A phenylalanine on a β-strand, with tyrosines and leucines on the helices nearby, marks the binding site on our target, a sulfotransferase domain-containing protein.

Target sequence: MLDSKDITSKKLLIITGPQGSGNHLFSRLFSLHDDVGGWKELNDQYWIPSDEETFAEYWVHPEKLKDFDFSEHDYWVANVSCPFMYDGVRYVPMIKEFADECKQLGIDVTIGIIVRDKNINEAQQLRVRKEVTMPIALDYYYDNLLEYNTHFLDHEAFFLHKSHYLKYISKVLDFPIAYDNPNIMKFIDEDANHKYVKYVDQYWLDKEVLDGIRTKKERNI

Starting minibinder, 63 residues: MIDLKKLLLENPKAAAILLNPYAKTVEQNKLLFDIYFNFPDSPKKDKYIKEAEEWLKEVEKKL

Predicted structure:
């Protein structure tokens, strides 16, 4: 018996967002699915230096992607913040060129842009990095990434709706997510950003109605 | 039976979540980008509301 289909169409999800938007969180969530490659440390690991991530060099040297071996998985996740640090230097990642190289190799590329409350995200950038880098990311995304198969990953909606959001976003992206994996709650409980979700309801909603949205929905999982 | 204008004004992220699966064009992606990142402070708010409401009505035909 000859296996007439030993190579399926490869799919790549590029996850990107402003610094502090939840890039590692989403990468860990997608990597919970056994068929998804691209995150070197599986979900039992804490932080991994950006220089040691599977795709790190290709955000600076995307032409080298022709040498990357995509054969081990049918689904891949590649993650990068904008900007990001590589070998001690800050770069705007070459996501457009990365995506184009992968498409030239025959890979089906989807881009997920992470959305987090702008005030909370900028405050975190100042606290952690001493600089607001949000404009760098937003300018790059607006100018370069909206012509692709691009969708938005909502940081707060994930924390509020948990597995329901993941089921939704898996369909939107046409990309597998293990949305029933028990480690999802572990990642939520240990994520320092979880506590800030309540402040979005208080700060970002209409200033005249700080008691939240009058039509807000109860969320059950 | 969703009041789309009220949804956009009171919870623009929920409106964006409803539209997200149907985004196919650069213009649709730009509208979602603006809803997510610019909406509260945009001088174009009324334009975005009108465009999003028209788009949501088209989406409702598939529901």
């Amino acid at each position: 018996m000859l296996d007439s289909k030993d190579i399926t169409s490869k799919k790549l999800l590029i996850i990107t967002g402003p610094q502090g938007s939840g890039n590692h969180l989403f990468s860990r969530l997608f990597s919970l699915h056994d068929d998804v490659g691209g995150w070197k440390e599986l979900n039992d690991q804490y932080w991994i230096p950006s220089d040691e991530e599977t795709f790190a060099e290709y955000w600076v040297h995307p032409e080298k992607l022709k040498d990357f071996d995509f054969s081990e998985h049918d689904y891949w996740v590649a993650n990068v913040s904008c900007p990001f640090m590589y070998d001690g230097v800050r770069y705007v990642p070459m996501i457009k060129e990365f995506a184009d190289e992968c498409k030239q190799l025959g890979i089906d590329v989807t881009i997920g842009i992470i959305v987090r409350d702008k005030n909370i995200n900028e405050a975190q950038q100042l606290r952690v990095r001493k600089e607001v880098t949000m404009p760098i990311a937003l300018d790059y995304y607006y100018d370069n990434l909206l012509e692709y198969n691009t969708h938005f990953l909502d940081h707060e909606a994930f924390f509020l709706h948990k597995s329901h959001y993941l089921k939704y976003i898996s369909k939107v992206l046409d990309f597998p997510i293990a949305y029933d994996n028990p480690n999802i709650m572990k990642f939520i409980d240990e994520d320092a950003n979880h506590k800030y979700v309540k402040y979005v309801d208080q700060y970002w909603l209409d200033k005249e109605v700080l008691d939240g949205i009058r039509t807000k929905k109860e969320r059950n999982i | 039976m969703i009041d789309l204008k009220k949804l956009l004004l009171e919870n623009p992220k929920a409106a964006a979540i409803l539209l997200n699966p149907y985004a196919k064009t650069v213009e649709q992606n730009k509208l979602l980008f603006d809803i997510y990142f610019n909406f509260p402070d945009s001088p174009k708010k009324d334009k975005y509301i009108k465009e999003a409401e028209e788009w949501l009505k088209e989406v409702e035909k598939k529901l």

That phenylalanine is the target's Phe152, and the binder's helix 3 covers it with Leu32, Phe33 and Tyr36. From the binder's helix 2, Asn20 hydrogen-bonds to the same strand, while Lys13 forms salt bridges with target Asp154 and Glu156. All structures and binding changes here are computed predictions, not measurements. Each round makes substitutions in the baseline, the best binder so far.

## Round 1: position 17

Given threonine in place of Ile17, predicted binding rises. This helix 2 residue keeps its backbone hydrogen bond and packing with target Tyr168 and now also meets Leu205. The binder shifts, bringing its Asn20 against target Phe152 and its Pro21 to target Ile213 and Arg219. A smaller, more polar side chain may let the helix settle better. Thr17 is carried forward.

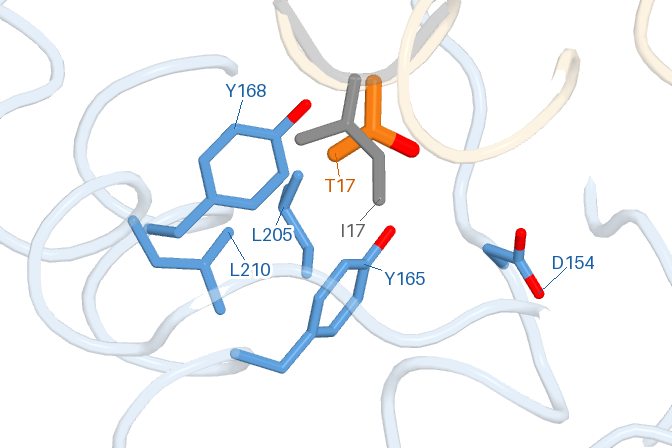
Threonine (orange) in place of Ile17 (gray, overlaid on the new pose), with target residues including Tyr168 and Leu205 in blue. Dashes in these pictures mark polar contacts in a single prediction; the description keeps to bonds found in a majority of the models.

## Round 2: positions 34, 56 and 60

Relative to the baseline, asparagine in place of Asp34, tyrosine in place of Leu56 and methionine in place of Glu60 seem to favor the modelled complex. Asn34, on helix 3, only grazes target Tyr142, and the helix 4 positions make no lasting target contact before or after. Binder Asn29 gains a hydrogen bond to the backbone of target Tyr148, while binder Lys62 loses one to target Arg214. Removing negative charge might help, but the contacts offer no clear explanation, and no single substitution can take the credit. All three join the baseline.

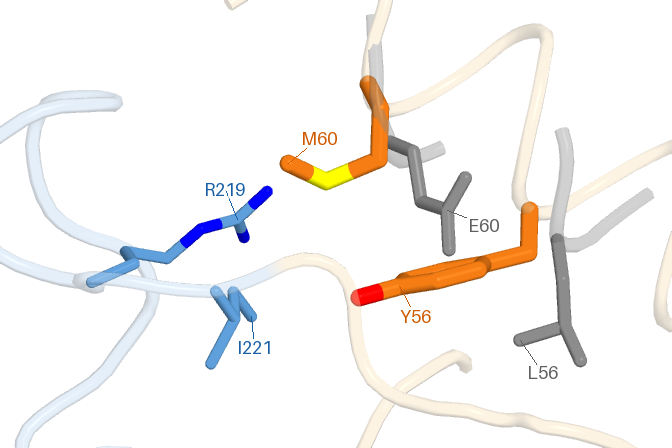
Methionine in place of Glu60 and tyrosine in place of Leu56, with target Arg219 and Ile221.

## Round 3: positions 26, 29 and 36

With phenylalanine in place of Val26 and tryptophan in place of both Asn29 and Tyr36, binding is expected to be far looser. In the baseline, these helix 3 residues respectively lie against target Glu147, hydrogen-bond to the backbone of its loop, and cover target Val115 and Phe152. The variant cannot be placed reliably, so crowding by the larger rings is only a guess.

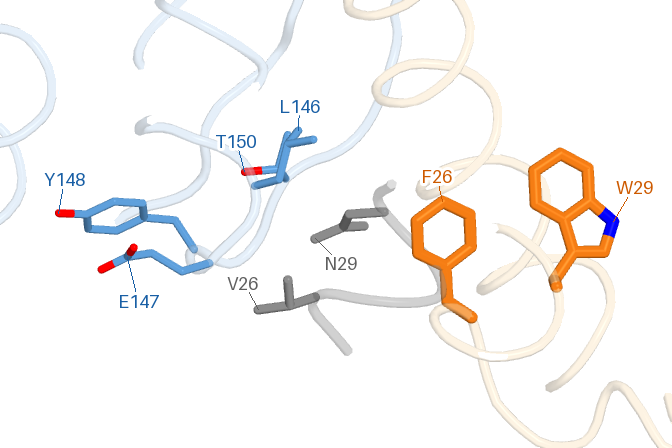
Tryptophan in place of Asn29 and phenylalanine in place of Val26, overlaid on the baseline pose beside target Leu146, Glu147 and Tyr148.

## Round 4: position 32

The thing to know about tyrosine in place of Leu32 is that it greatly weakens the predicted interaction. Tyrosine still rests on target Phe152, but its helix 3 neighbors suffer: Tyr36 leaves that ring, Phe37 leaves target Ile113, and Asn29 loses its bond to target Tyr148. A new salt bridge from binder Lys13 to target Asp117 does not compensate. The longer side chain probably nudges the helix out of its fit.

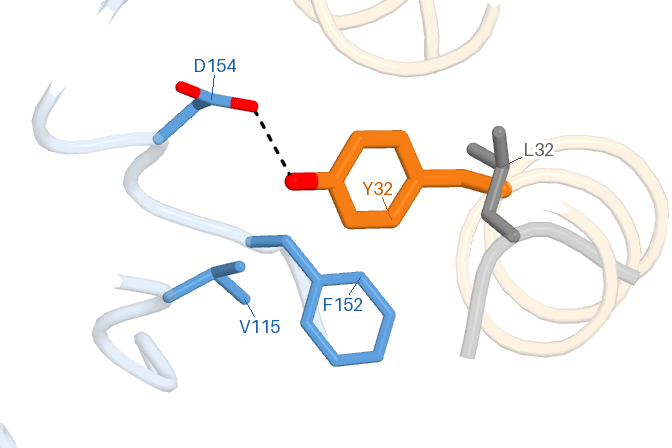
Tyrosine in place of Leu32, with target Val115, Phe152 and Asp154.

## Round 5: position 17

Arginine in place of Thr17 is predicted to make the binder less potent. It keeps the backbone bond to target Tyr168 and adds salt bridges with Asp154 and Asp206, but gives up threonine's packing on Tyr168 and Leu205. The charge pairs may not repay that loss and the cost of confining a long, flexible side chain.

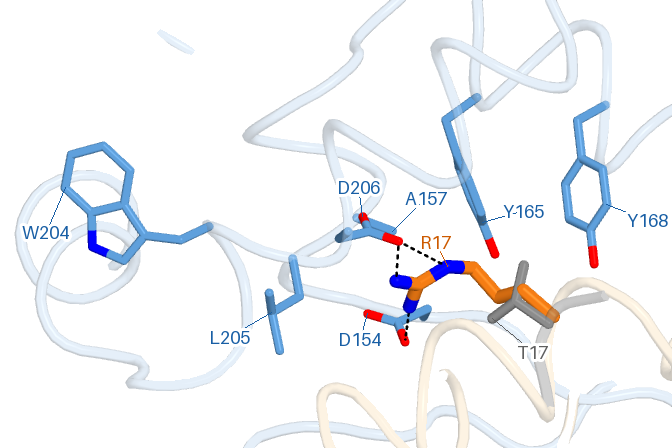
Arginine in place of Thr17, with target Asp154, Tyr168, Leu205 and Asp206.

## Round 6: positions 17, 18 and 32

The binder takes valine in place of Thr17, methionine in place of Leu18 and tyrosine in place of Leu32. What follows is a large impairment of computed binding. Val17 trades target Tyr168 and Leu205 for Trp204, and Met18 loses leucine's faint contact with target Val209 and Ile213. Binder Asn20 also drops its bond to target Tyr168. Helix 3 losses seen in round 4 recur, so Tyr32 could account for much of the damage, and valine cannot be judged separately.

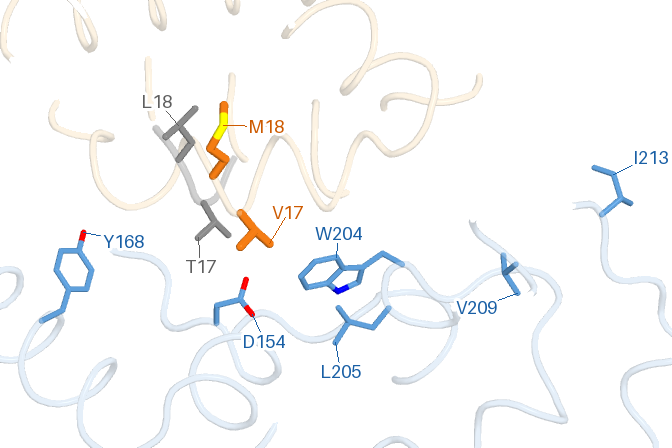
Valine in place of Thr17 and methionine in place of Leu18, with target Tyr168, Trp204, Val209 and Ile213.

## Round 7: positions 11, 29 and 30

Given tyrosine in place of Asn11, leucine in place of Asn29 and tryptophan in place of Lys30, predicted binding drops sharply. In the baseline, loop residue Asn11 leans on target Trp204, and Lys30 lies across target Tyr142 and Leu146. Leucine cannot make Asn29's side-chain hydrogen bonds, a plausible cost, but no trustworthy pose emerges to show what gives way.

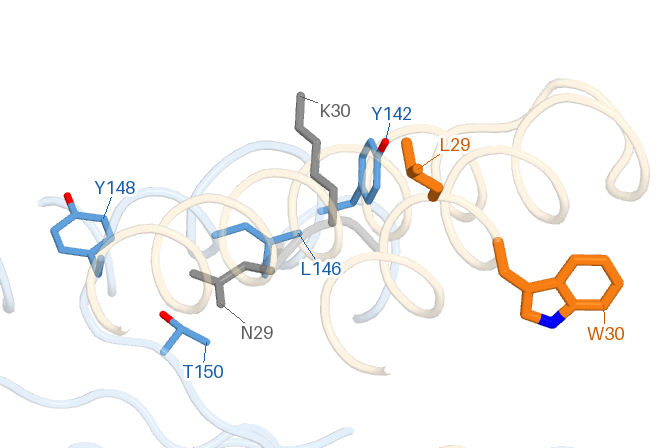
Tryptophan in place of Lys30 and leucine in place of Asn29, overlaid on the baseline pose beside target Tyr142, Leu146 and Tyr148.

## Round 8: position 2

Histidine in place of Ile2 seems to leave modelled complex formation unaffected. Isoleucine has no stable target partner near the binder's N-terminus, and histidine merely brushes target Val209, so the position appears peripheral. The baseline keeps Ile2.

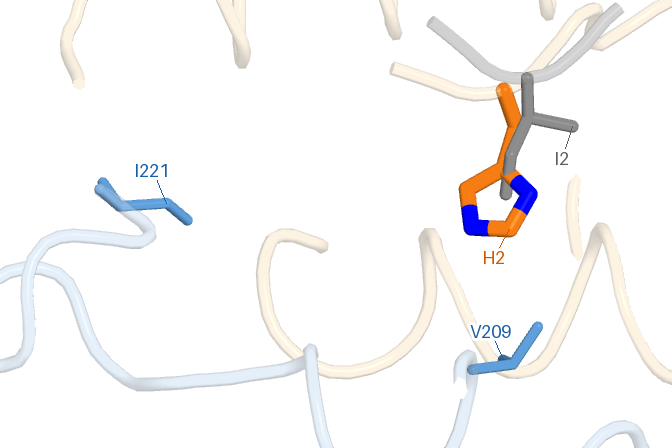
Histidine in place of Ile2, with target Val209 and Ile221.

## Round 9: positions 30, 36 and 37

With isoleucine in place of Lys30, valine in place of Tyr36 and methionine in place of Phe37, the prediction is much looser binding. Ile30 retains lysine's partners. Val36, however, no longer reaches target Phe152, and Met37 holds target Val115 and Leu138 but loses Ile113 and Phe152. Binder Asn20 swaps its bond with target Tyr168 for one with His151. Thinner coverage of the hydrophobic patch is a likely cause, though neither ring is removed alone.

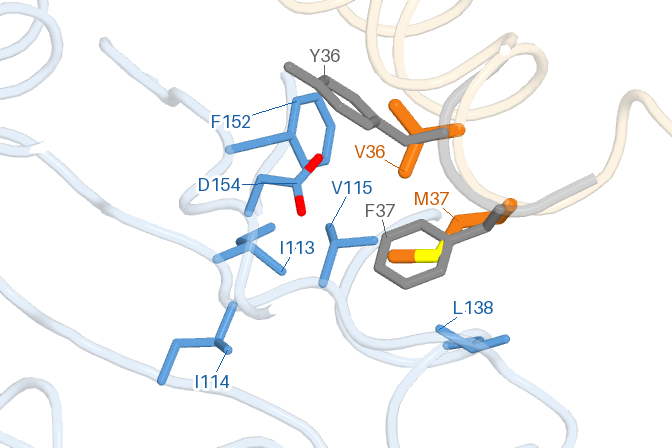
Methionine in place of Phe37 and valine in place of Tyr36, with target Ile113, Val115, Leu138 and Phe152.

## Round 10: position 22

The point about arginine in place of Tyr22 is that it severely weakens the computed interaction. The tyrosine, on helix 2, sits against target Ile213; with arginine, the binder's placement becomes uncertain. A flexible, charged group is presumably a poor replacement for a ring on this nonpolar surface.

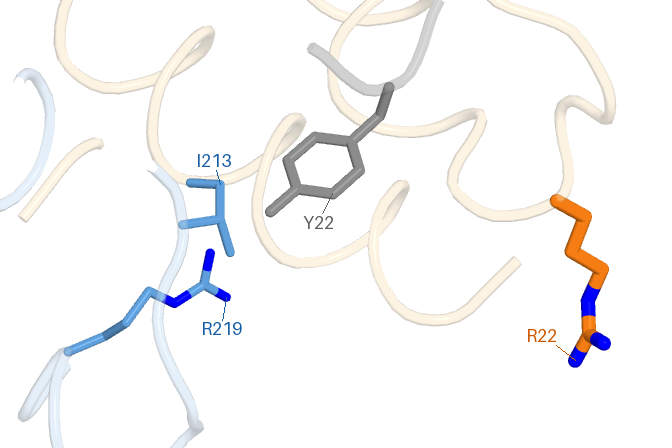
Arginine in place of Tyr22, overlaid on the baseline pose beside target Ile213 and Arg219.

## Round 11: positions 11, 17 and 32

Isoleucine in place of Asn11, with tyrosine in place of both Thr17 and Leu32, is expected to render the binder far less potent. The original residues touch target Trp204, Tyr168 and Phe152, respectively, and the variant has no dependable pose to compare. Tyr32 is costly alone, so we learn little about the other substitutions.

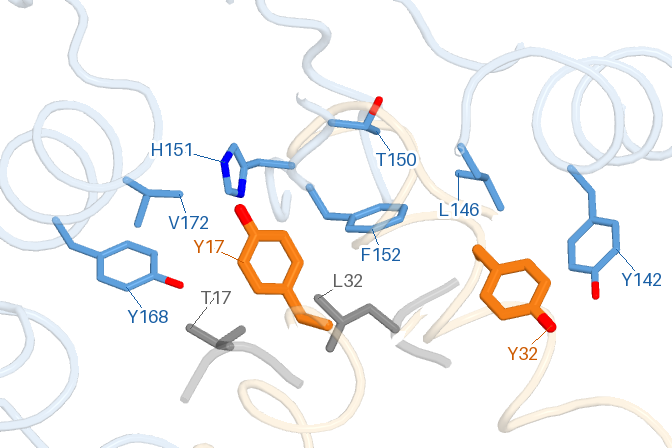
Tyrosine in place of Thr17 and Leu32, overlaid on the baseline pose with target residues including Phe152 and Tyr168.

## Round 12: position 22

The binder receives phenylalanine in place of Tyr22, with no net effect on predicted binding. The ring still lies on target Ile213. Read alongside round 10, this suggests that the ring matters and its hydroxyl is dispensable. Tyr22 stays in the baseline.

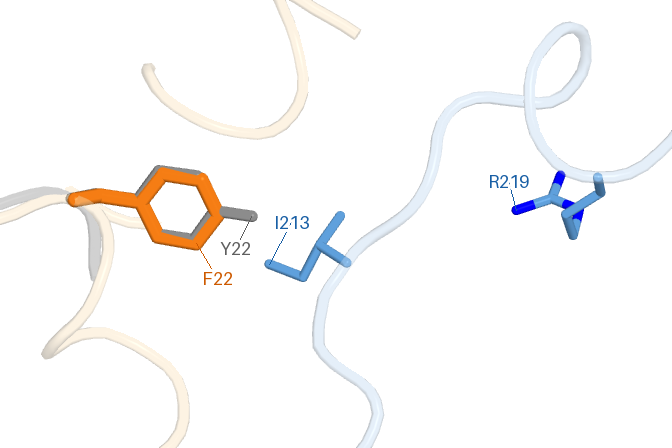
Phenylalanine in place of Tyr22, with target Ile213 and Arg219.

## Round 13: positions 34, 37 and 38

Given histidine in place of Asn34 and tyrosine in place of both Phe37 and Asn38, computed binding stays level. His34 meets target Tyr142 more fully, while Tyr38 only skims the target. Tyr37 keeps target Val115 and Leu138 but exchanges packing on Ile113 and Phe152 for a hydrogen bond to the Ile114 backbone. The binder's C-terminal end also picks up bonds to target Lys216. Gains and losses may cancel, and the baseline stands.

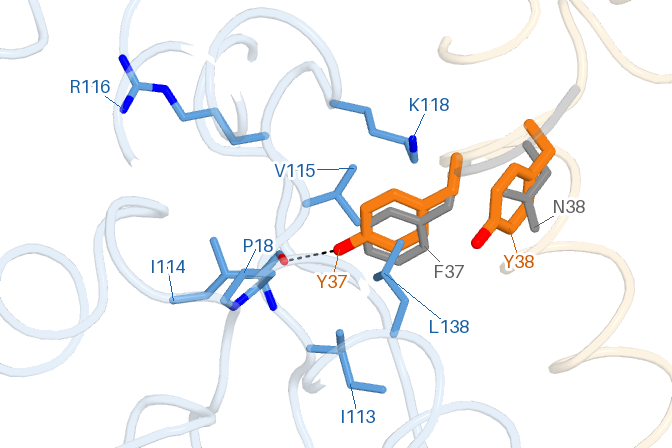
Tyrosine in place of Phe37 and Asn38, with target Ile114, Val115, Lys118 and Leu138.

## Round 14: position 17

Relative to the baseline, tryptophan in place of Thr17 seems to disfavor the modelled complex. The indole keeps target Tyr168 and reaches Ala157, His161, Tyr165 and Leu210, but it loses Leu205 and the binder moves. As with arginine, new contacts need not mean a better fit: bulk here may unseat the rest of the interface.

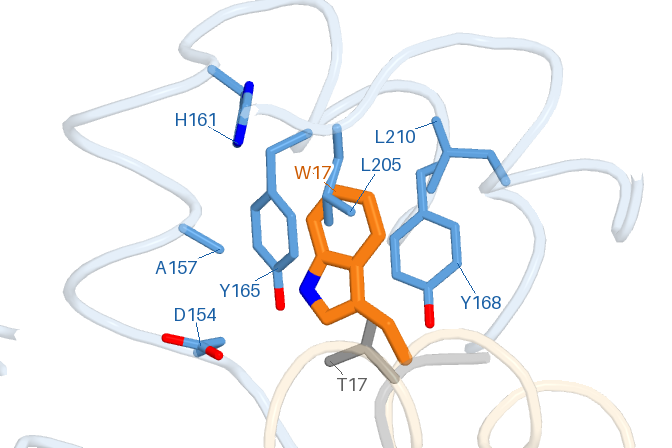
Tryptophan in place of Thr17, with target Ala157, His161, Tyr165, Tyr168 and Leu210.

## Round 15: positions 23, 26 and 60

With proline in place of Ala23, glutamate in place of Val26 and leucine in place of Met60, binding is predicted to be looser. Pro23 loses alanine's light loop contact with target Thr150 and His151, and position 60 still has no steady target partner. Glu26 puts a negative charge beside target Glu147, where valine simply packs. Repulsion is a reasonable suspect, though proline may also strain the loop.

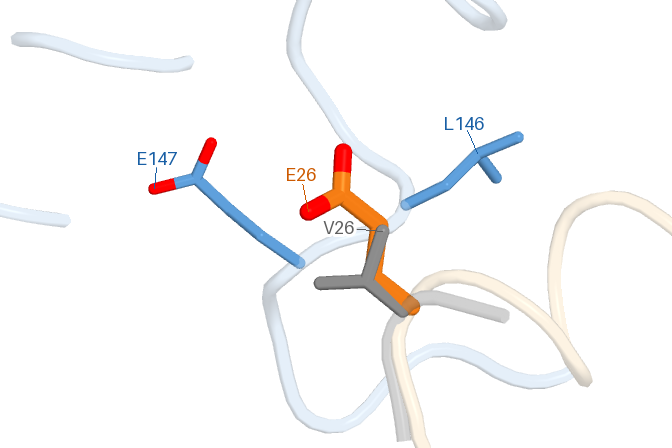
Glutamate in place of Val26, with target Leu146 and Glu147.

## Round 16: position 63

Glutamate in place of Leu63 leaves the predicted interaction about where it is. The binder's terminal residue comes off target Ile213 and barely reaches Arg214, so the leucine's packing apparently contributes little. The substitution is not kept.

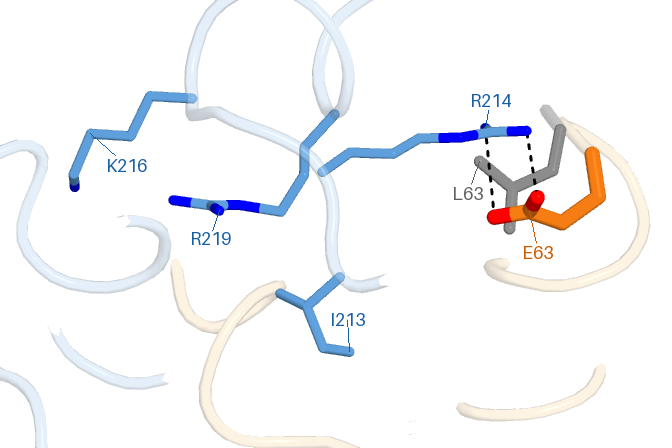
Glutamate in place of Leu63, with target Ile213, Arg214, Lys216 and Arg219.

## What this target wants

The best design overall comes from round 2. It carries Thr17, Asn34, Tyr56 and Met60, and its predicted binding is far better than the starting design's.

Final sequence: MIDLKKLLLENPKAAATLLNPYAKTVEQNKLLFNIYFNFPDSPKKDKYIKEAEEWYKEVMKKL

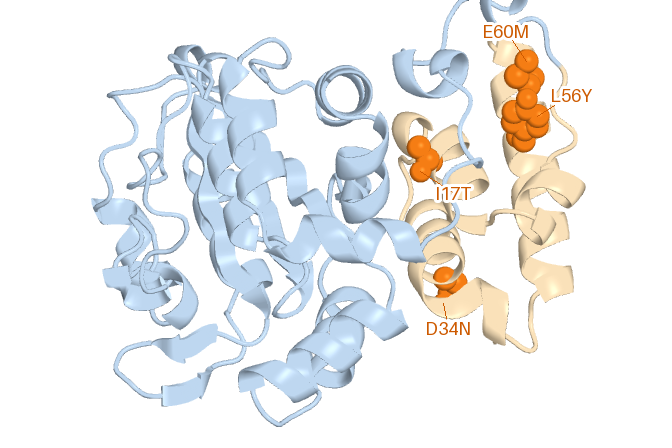
The whole final complex, with the target pale blue, the binder pale orange and side chains that differ from the start as orange spheres.

On the binder's helix 3, the predictions favor a hydrophobic face over target Phe152, Val115 and Leu138: leucine at 32 and aromatic rings at 33, 36 and 37, although Phe33 is never varied. Beside it, Asn29 supplies an amide for the backbone of target Leu146 and Tyr148, and an uncharged Val26 faces target Glu147. Apart from position 32, the evidence along this helix comes from contacts and grouped substitutions.

On helix 2, they favor small, polar threonine at 17, against target Tyr168 and Leu205, and tyrosine or phenylalanine at 22, against target Ile213. The binder's Lys13, Asn20 and Pro21 provide salt bridges, hydrogen bonds and packing, respectively, but go untested. Elsewhere in the binder, Asn34, Tyr56 and Met60 are favored as a set, and the chain ends tolerate the changes tried.

The predictions argue against tyrosine at 32, arginine at 22, and isoleucine, arginine or tryptophan at 17. More tentatively, they discourage negative charge at 26, loading positions 26, 29 and 30 with large nonpolar groups, and stripping the rings from 36 and 37.